Engineer: The target is the autoproteolytic subunit of translesion error-prone DNA polymerase V.

Target sequence: MDGEDFFGAAYKGSKQFTQQQVKTANATGFGAAADDYAERGIDLNEQLIKNKPATFFFKMKGDAMQQAGIFDGDILIVDRSLKLVNGKIIVAVLNGELLVRRFHKNFSSAFLIPENTRYKPVNLAEFSDFKVWGVVVHSIRSFEKLI

Starting minibinder: SLAAMFAEALNPNSEVEFIQPYGGSNADEYGFKSIEEAERFAREAMRKAGFSEEQIDRAFSEPSDPEERRNRIFALAGTALTPDEVEERRRRNQ

Structure prediction before any mutation:
Amino acid sequence: MDGEDFFGAAYKGSKQFTQQQVKTANATGFGAAADDYAERGIDLNEQLIKNKPATFFFKMKGDAMQQAGIFDGDILIVDRSLKLVNGKIIVAVLNGELLVRRFHKNFSSAFLIPENTRYKPVNLAEFSDFKVWGVVVHSIRSFEKLI
Amino acid sequence: SLAAMFAEALNPNSEVEFIQPYGGSNADEYGFKSIEEAERFAREAMRKAGFSEEQIDRAFSEPSDPEERRNRIFALAGTALTPDEVEERRRRNQ
């Protein structure tokens, strides 16, 4: 988890841009130009958000998706422009309420799968009102005491 | 309609709580020239989806925080448009 894991990330999205860590400094002057090139090239909006008008943020409630690494209070990035594909985590609509589940489909059946053994899968053959609200593309968990 | 689907996102019994659309309070991100235009569009979208005037007024007055109210306006208006329609409106407004 050292800072080395972010090497090579590109920055864009401003009128001015900065190159990666190697700037006007020469090999013997590593620190001499560092204050001119503070940017690291990672823009999380660019990395995480592919379709801005279709992107919505929700807060996770409960633990139904805990084994997928989604916990109560996490921020979910939901993209409404993505097609439903087997194995995706989605925000689904059932009876006017939103659930977060993994979509599982084979030739004969489709299920909404919780990622917590204390919850039951939903068999979509038993429902006529199922809708996909959007696809969960990322979750963000904060470890600070104020979120 | 898409506006009706967003109303479902506001249901307090859901396993998610809506925070905001990506664009926040910026009308330009959703192809509107002003928040007033966005609200008028969102209200009309809800009427077409069959909501009563009382339900519509409540949806825009229920948030006590002015910024949260603005986010709801843009979320409803933006959800009523497809991503392609939003992009086309942004191009036209530039």

Analyst: All structures and binding changes here are computed predictions, not measurements.

Engineer: Does E15→D reduce the binder's affinity for the target?

Analyst: No, predicted affinity seems steady. In this binder loop, the shorter aspartate keeps the salt bridge to target R101 and the hydrogen bonds to the target backbone at K61, L98 and V100. Extra packing against V100 brings no clear benefit, so E15 stays.

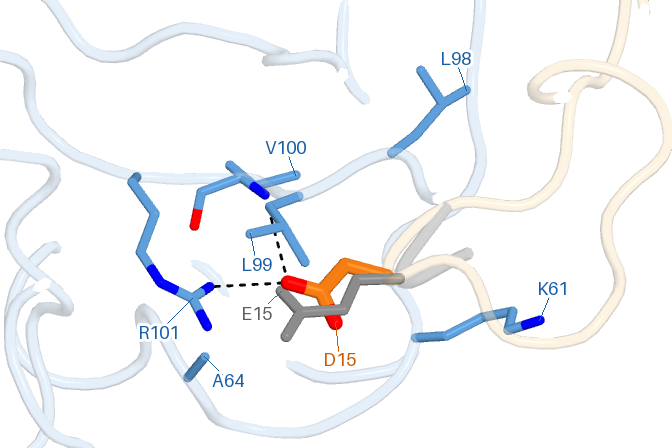
Binder E15→D, with the old side chain gray, the new one orange, and target residues including K61, L98, V100 and R101 blue. The close-ups each come from a single predicted structure, whose polar contacts are dashed; some don't hold up in repeat predictions, and the text doesn't count them.

Engineer: Should E17→P be avoided?

Analyst: Yes, predicted binding drops, and E17 stays. It sits in the binder's first strand, pairing backbone to backbone with target K59. The mutant has no reliable modelled pose, but proline lacks an amide hydrogen and restricts the backbone, so it probably disrupts that pairing.

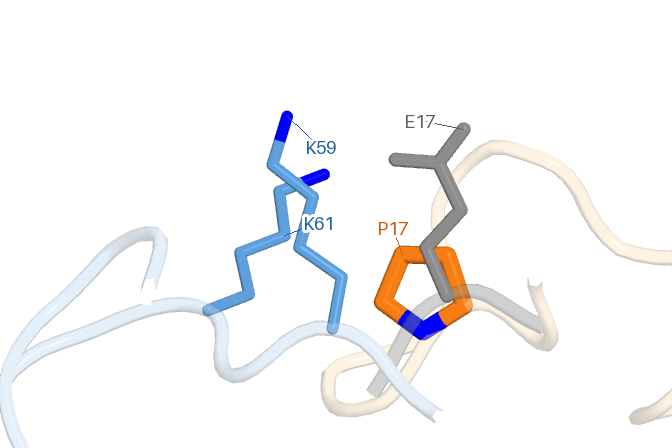
Binder E17→P beside target K59 and K61.

Engineer: Describe the change in predicted affinity resulting from L2→M.

Analyst: Predicted affinity holds steady. Neither leucine nor methionine makes lasting contact with the target from this spot in the binder's first helix. The replacement is not kept.

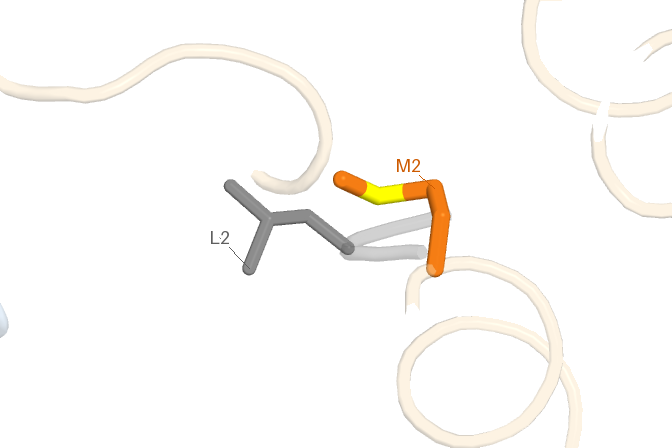
Binder L2→M, with the old binder overlaid on the new pose and no target residue near enough to draw.

Engineer: Does E17→A weaken binding?

Analyst: No, modelled affinity is about the same, so E17 remains. Alanine preserves the backbone hydrogen bond with target K59. Set beside the proline mutant, this suggests that the backbone matters more here than the acidic side chain.

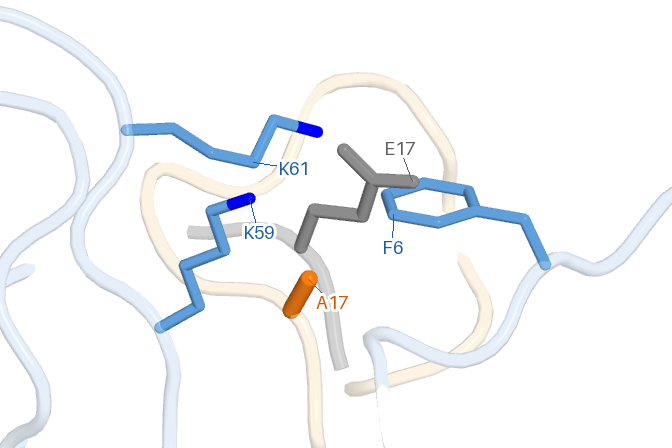
Binder E17→A with target F6, K59 and K61.

Engineer: Is L2→V a replacement to avoid?

Analyst: Not necessarily; it is predicted to be neutral. Valine grazes target R80 where leucine has no stable contact, which seems too little to matter. The starting sequence is still the best design so far.

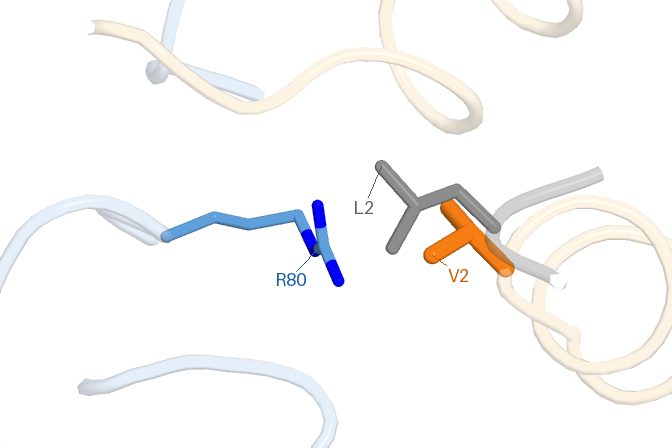
Binder L2→V near target R80.

Engineer: How does predicted affinity respond to N13→D?

Analyst: It holds steady, and N13 stays. Both side chains rest against target E97 from a binder loop. Aspartate brings two negative charges close together, but any repulsion appears to cost little.

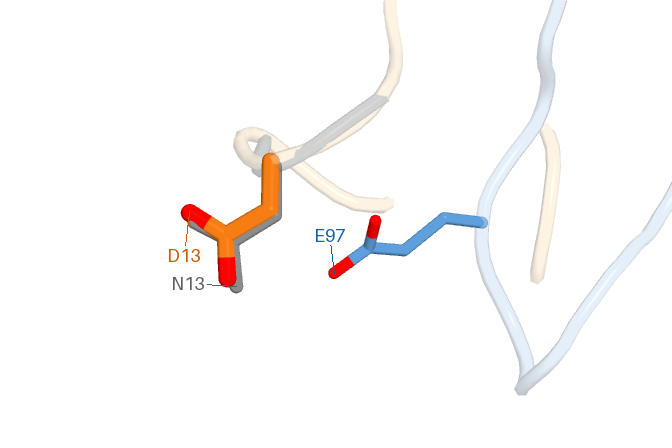
Binder N13→D beside target E97.

Engineer: Does E8→A reduce affinity?

Analyst: No, predicted affinity increases greatly. Glutamate in the binder's first helix touches target V93 and forms a salt bridge with target K131. Alanine gives up the bridge but nestles against target V93, G96, E97 and L98. A methyl group probably fits this partly hydrophobic patch better than a long, charged side chain that is costly to shield from water. This mutant becomes the best design so far.

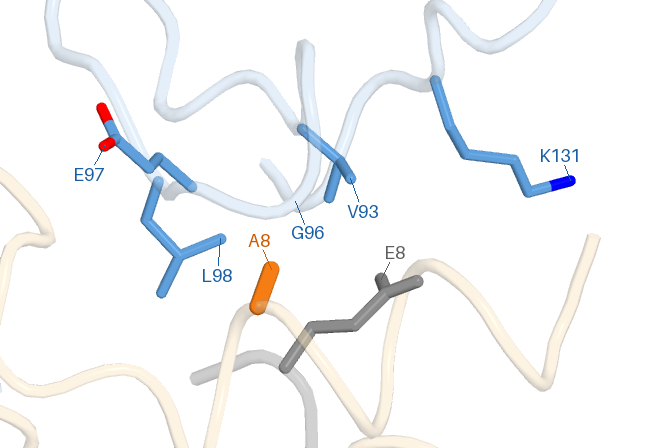
Binder E8→A with target V93, G96, E97, L98 and K131.

Engineer: With A8 in place, should N13→Y be avoided?

Analyst: Not necessarily; computed binding is much the same. Asparagine now only brushes target E97, and tyrosine does likewise. The ring finds no additional surface to cover, and N13 is retained.

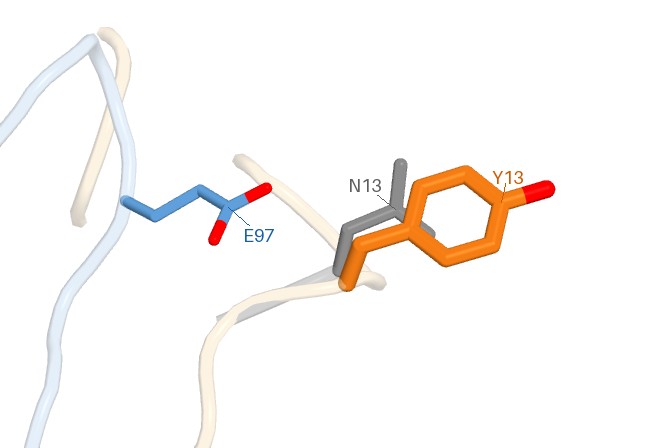
Binder N13→Y near target E97.

Engineer: Describe what Y22→A does to predicted affinity.

Analyst: It rises sharply. In the loop after the binder's first strand, tyrosine lies against target N45, I49, K52 and T55. Alanine keeps I49 and T55, including the backbone hydrogen bond with T55, and adds target F57. The N45 and K52 contacts disappear, as does that between binder V86 and target P53. The smaller residue may let the end of the strand settle more comfortably, outweighing those losses. A22 is carried forward with A8.

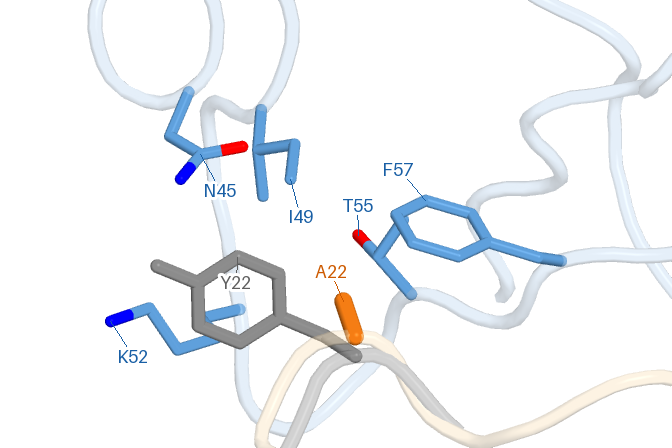
Binder Y22→A among target N45, I49, K52, T55 and F57.

Engineer: Does V16→M lower affinity for the target?

Analyst: Yes, predicted affinity decreases, so V16 stays. From the binder's first strand, valine meets target F58, M60 and L98. Methionine loses M60 but reaches target V91 and V100. Its long, flexible chain may be costly to hold in place, though the contacts alone don't explain the drop.

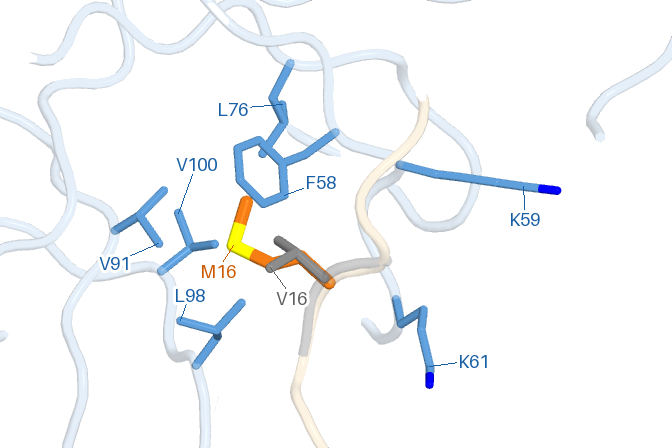
Binder V16→M with target residues including F58, V91, L98 and V100.

Engineer: Should A75→F be avoided?

Analyst: No, it boosts predicted binding. Alanine in the binder's fourth helix makes no consistent target contact, whereas phenylalanine reaches target F58 and W133. Its ring plausibly fills space beside these aromatic residues. Binder M5 also gains contact with target V93, and binder E29 with target P53, which may contribute. F75 joins A8 and A22 in the best design so far.

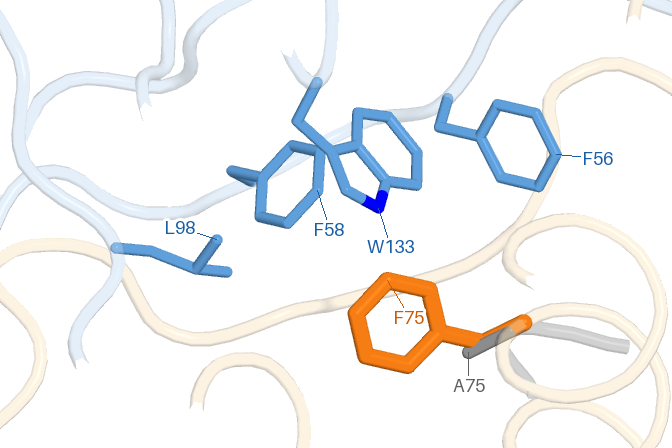
Binder A75→F with target F56, F58, L98 and W133.

Engineer: What change in predicted affinity follows V16→W?

Analyst: It falls steeply. Like valine, tryptophan contacts target F58 and L98, and it adds a hydrogen bond to the L98 backbone. However, binder S14 loses its hydrogen bonds to target K61 and L98, and binder E15 loses its backbone pairing with L98. The bulky ring seems to push the neighbouring loop out of place. V16 is kept.

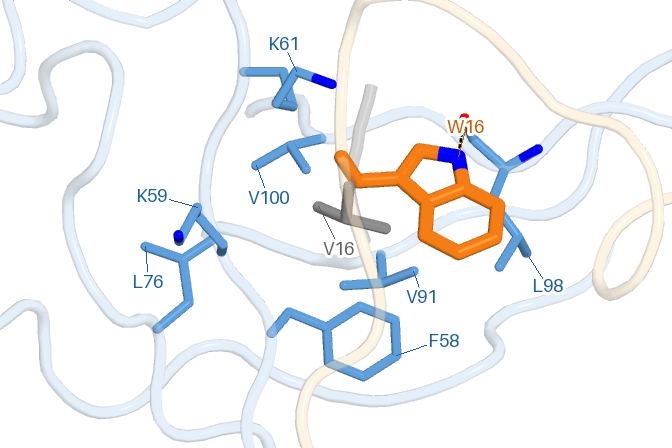
Binder V16→W amid target residues including F58, K61, V91 and L98.

Engineer: Does I19→F reduce the binder's affinity?

Analyst: Yes, modelled affinity decreases greatly, so I19 stays. At this strand position, both residues pair with the backbone of target F57 and touch target F57, F58, K59 and I75. The losses lie next door: binder Q20 no longer hydrogen-bonds to or rests against target F57, and binder P21 leaves target F56. The larger ring probably lifts the end of the strand, and renewed contact between binder V86 and target P53 does not compensate.

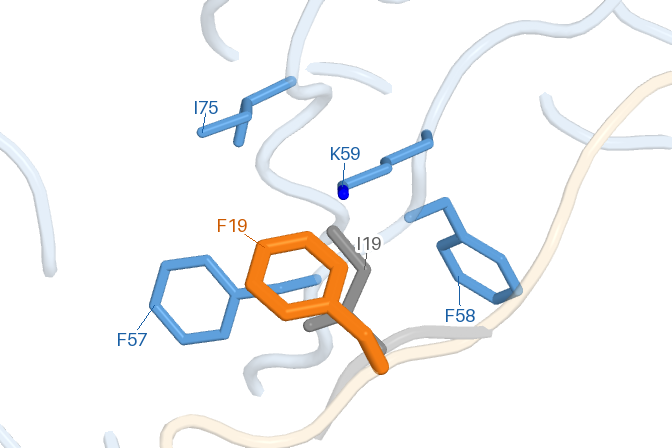
Binder I19→F with target F57, F58, K59 and I75.

Engineer: Is there reason to avoid Y30→F?

Analyst: Not necessarily; the prediction is neutral. Without its hydroxyl, this binder loop residue shifts from target P53 to target F56, apparently trading one nonpolar contact for a comparable one. Y30 remains.

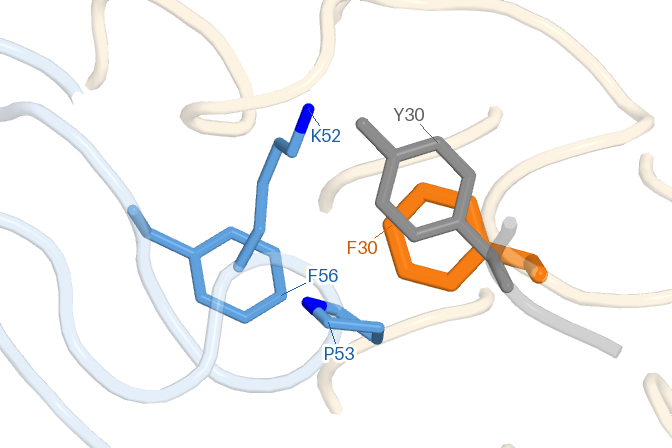
Binder Y30→F near target K52, P53 and F56.

Engineer: Describe the predicted effect of V16→L.

Analyst: Predicted affinity holds steady, so V16 stays. Leucine keeps valine's contacts with target F58 and L98 and adds target V91 and V100. Methionine reaches the same residues yet fares worse, so leucine's more compact, branched shape may be the difference. That comparison is tentative, because only the leucine mutant includes binder F75.

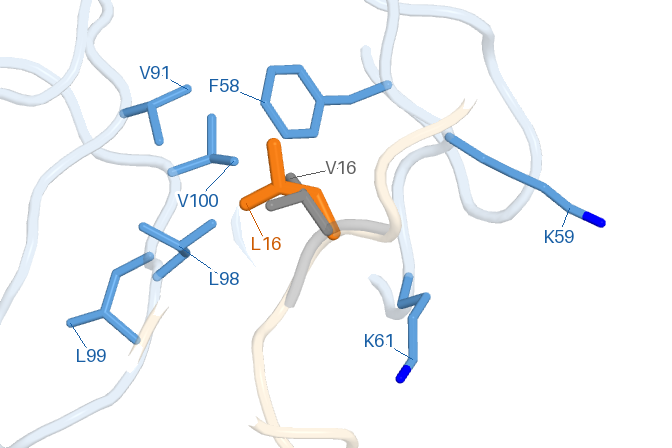
Binder V16→L with target residues including F58, V91, L98 and V100.

Engineer: Which design is best overall?

Analyst: The one combining E8→A, Y22→A and A75→F. Its interface is modelled with confidence, and it is predicted to bind far better than the start.

Final sequence: SLAAMFAAALNPNSEVEFIQPAGGSNADEYGFKSIEEAERFAREAMRKAGFSEEQIDRAFSEPSDPEERRNRIFFLAGTALTPDEVEERRRRNQ

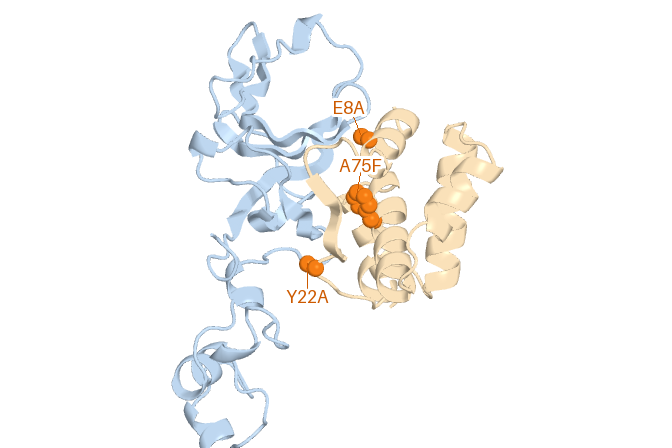
The whole final complex, with the target pale blue, the binder pale orange, and side chains that differ from the start as orange spheres.

Engineer: What does this target want from a binder?

Analyst: The predictions favor an extended backbone that pairs with the target's own: binder E15 with target K61 and L98, binder E17 with target K59, binder I19 and Q20 with target F57, and binder A22 with target T55. Along that stretch, they favor branched aliphatic side chains, with valine or leucine at binder position 16 and isoleucine at 19. Either acidic residue at 15 can meet target R101.

Around that core, the preferred size depends on the site. Small alanine suits binder position 8, against target V93 and L98, and position 22, against target I49 and F57. An aromatic ring at binder position 75 suits target F58 and W133. Binder positions 2, 13 and 30 seem indifferent to the replacements tried.

The predictions argue against proline at binder position 17, methionine at 16, and especially large rings at 16 or 19, which keep their own contacts while their neighbours lose hydrogen bonds to the target.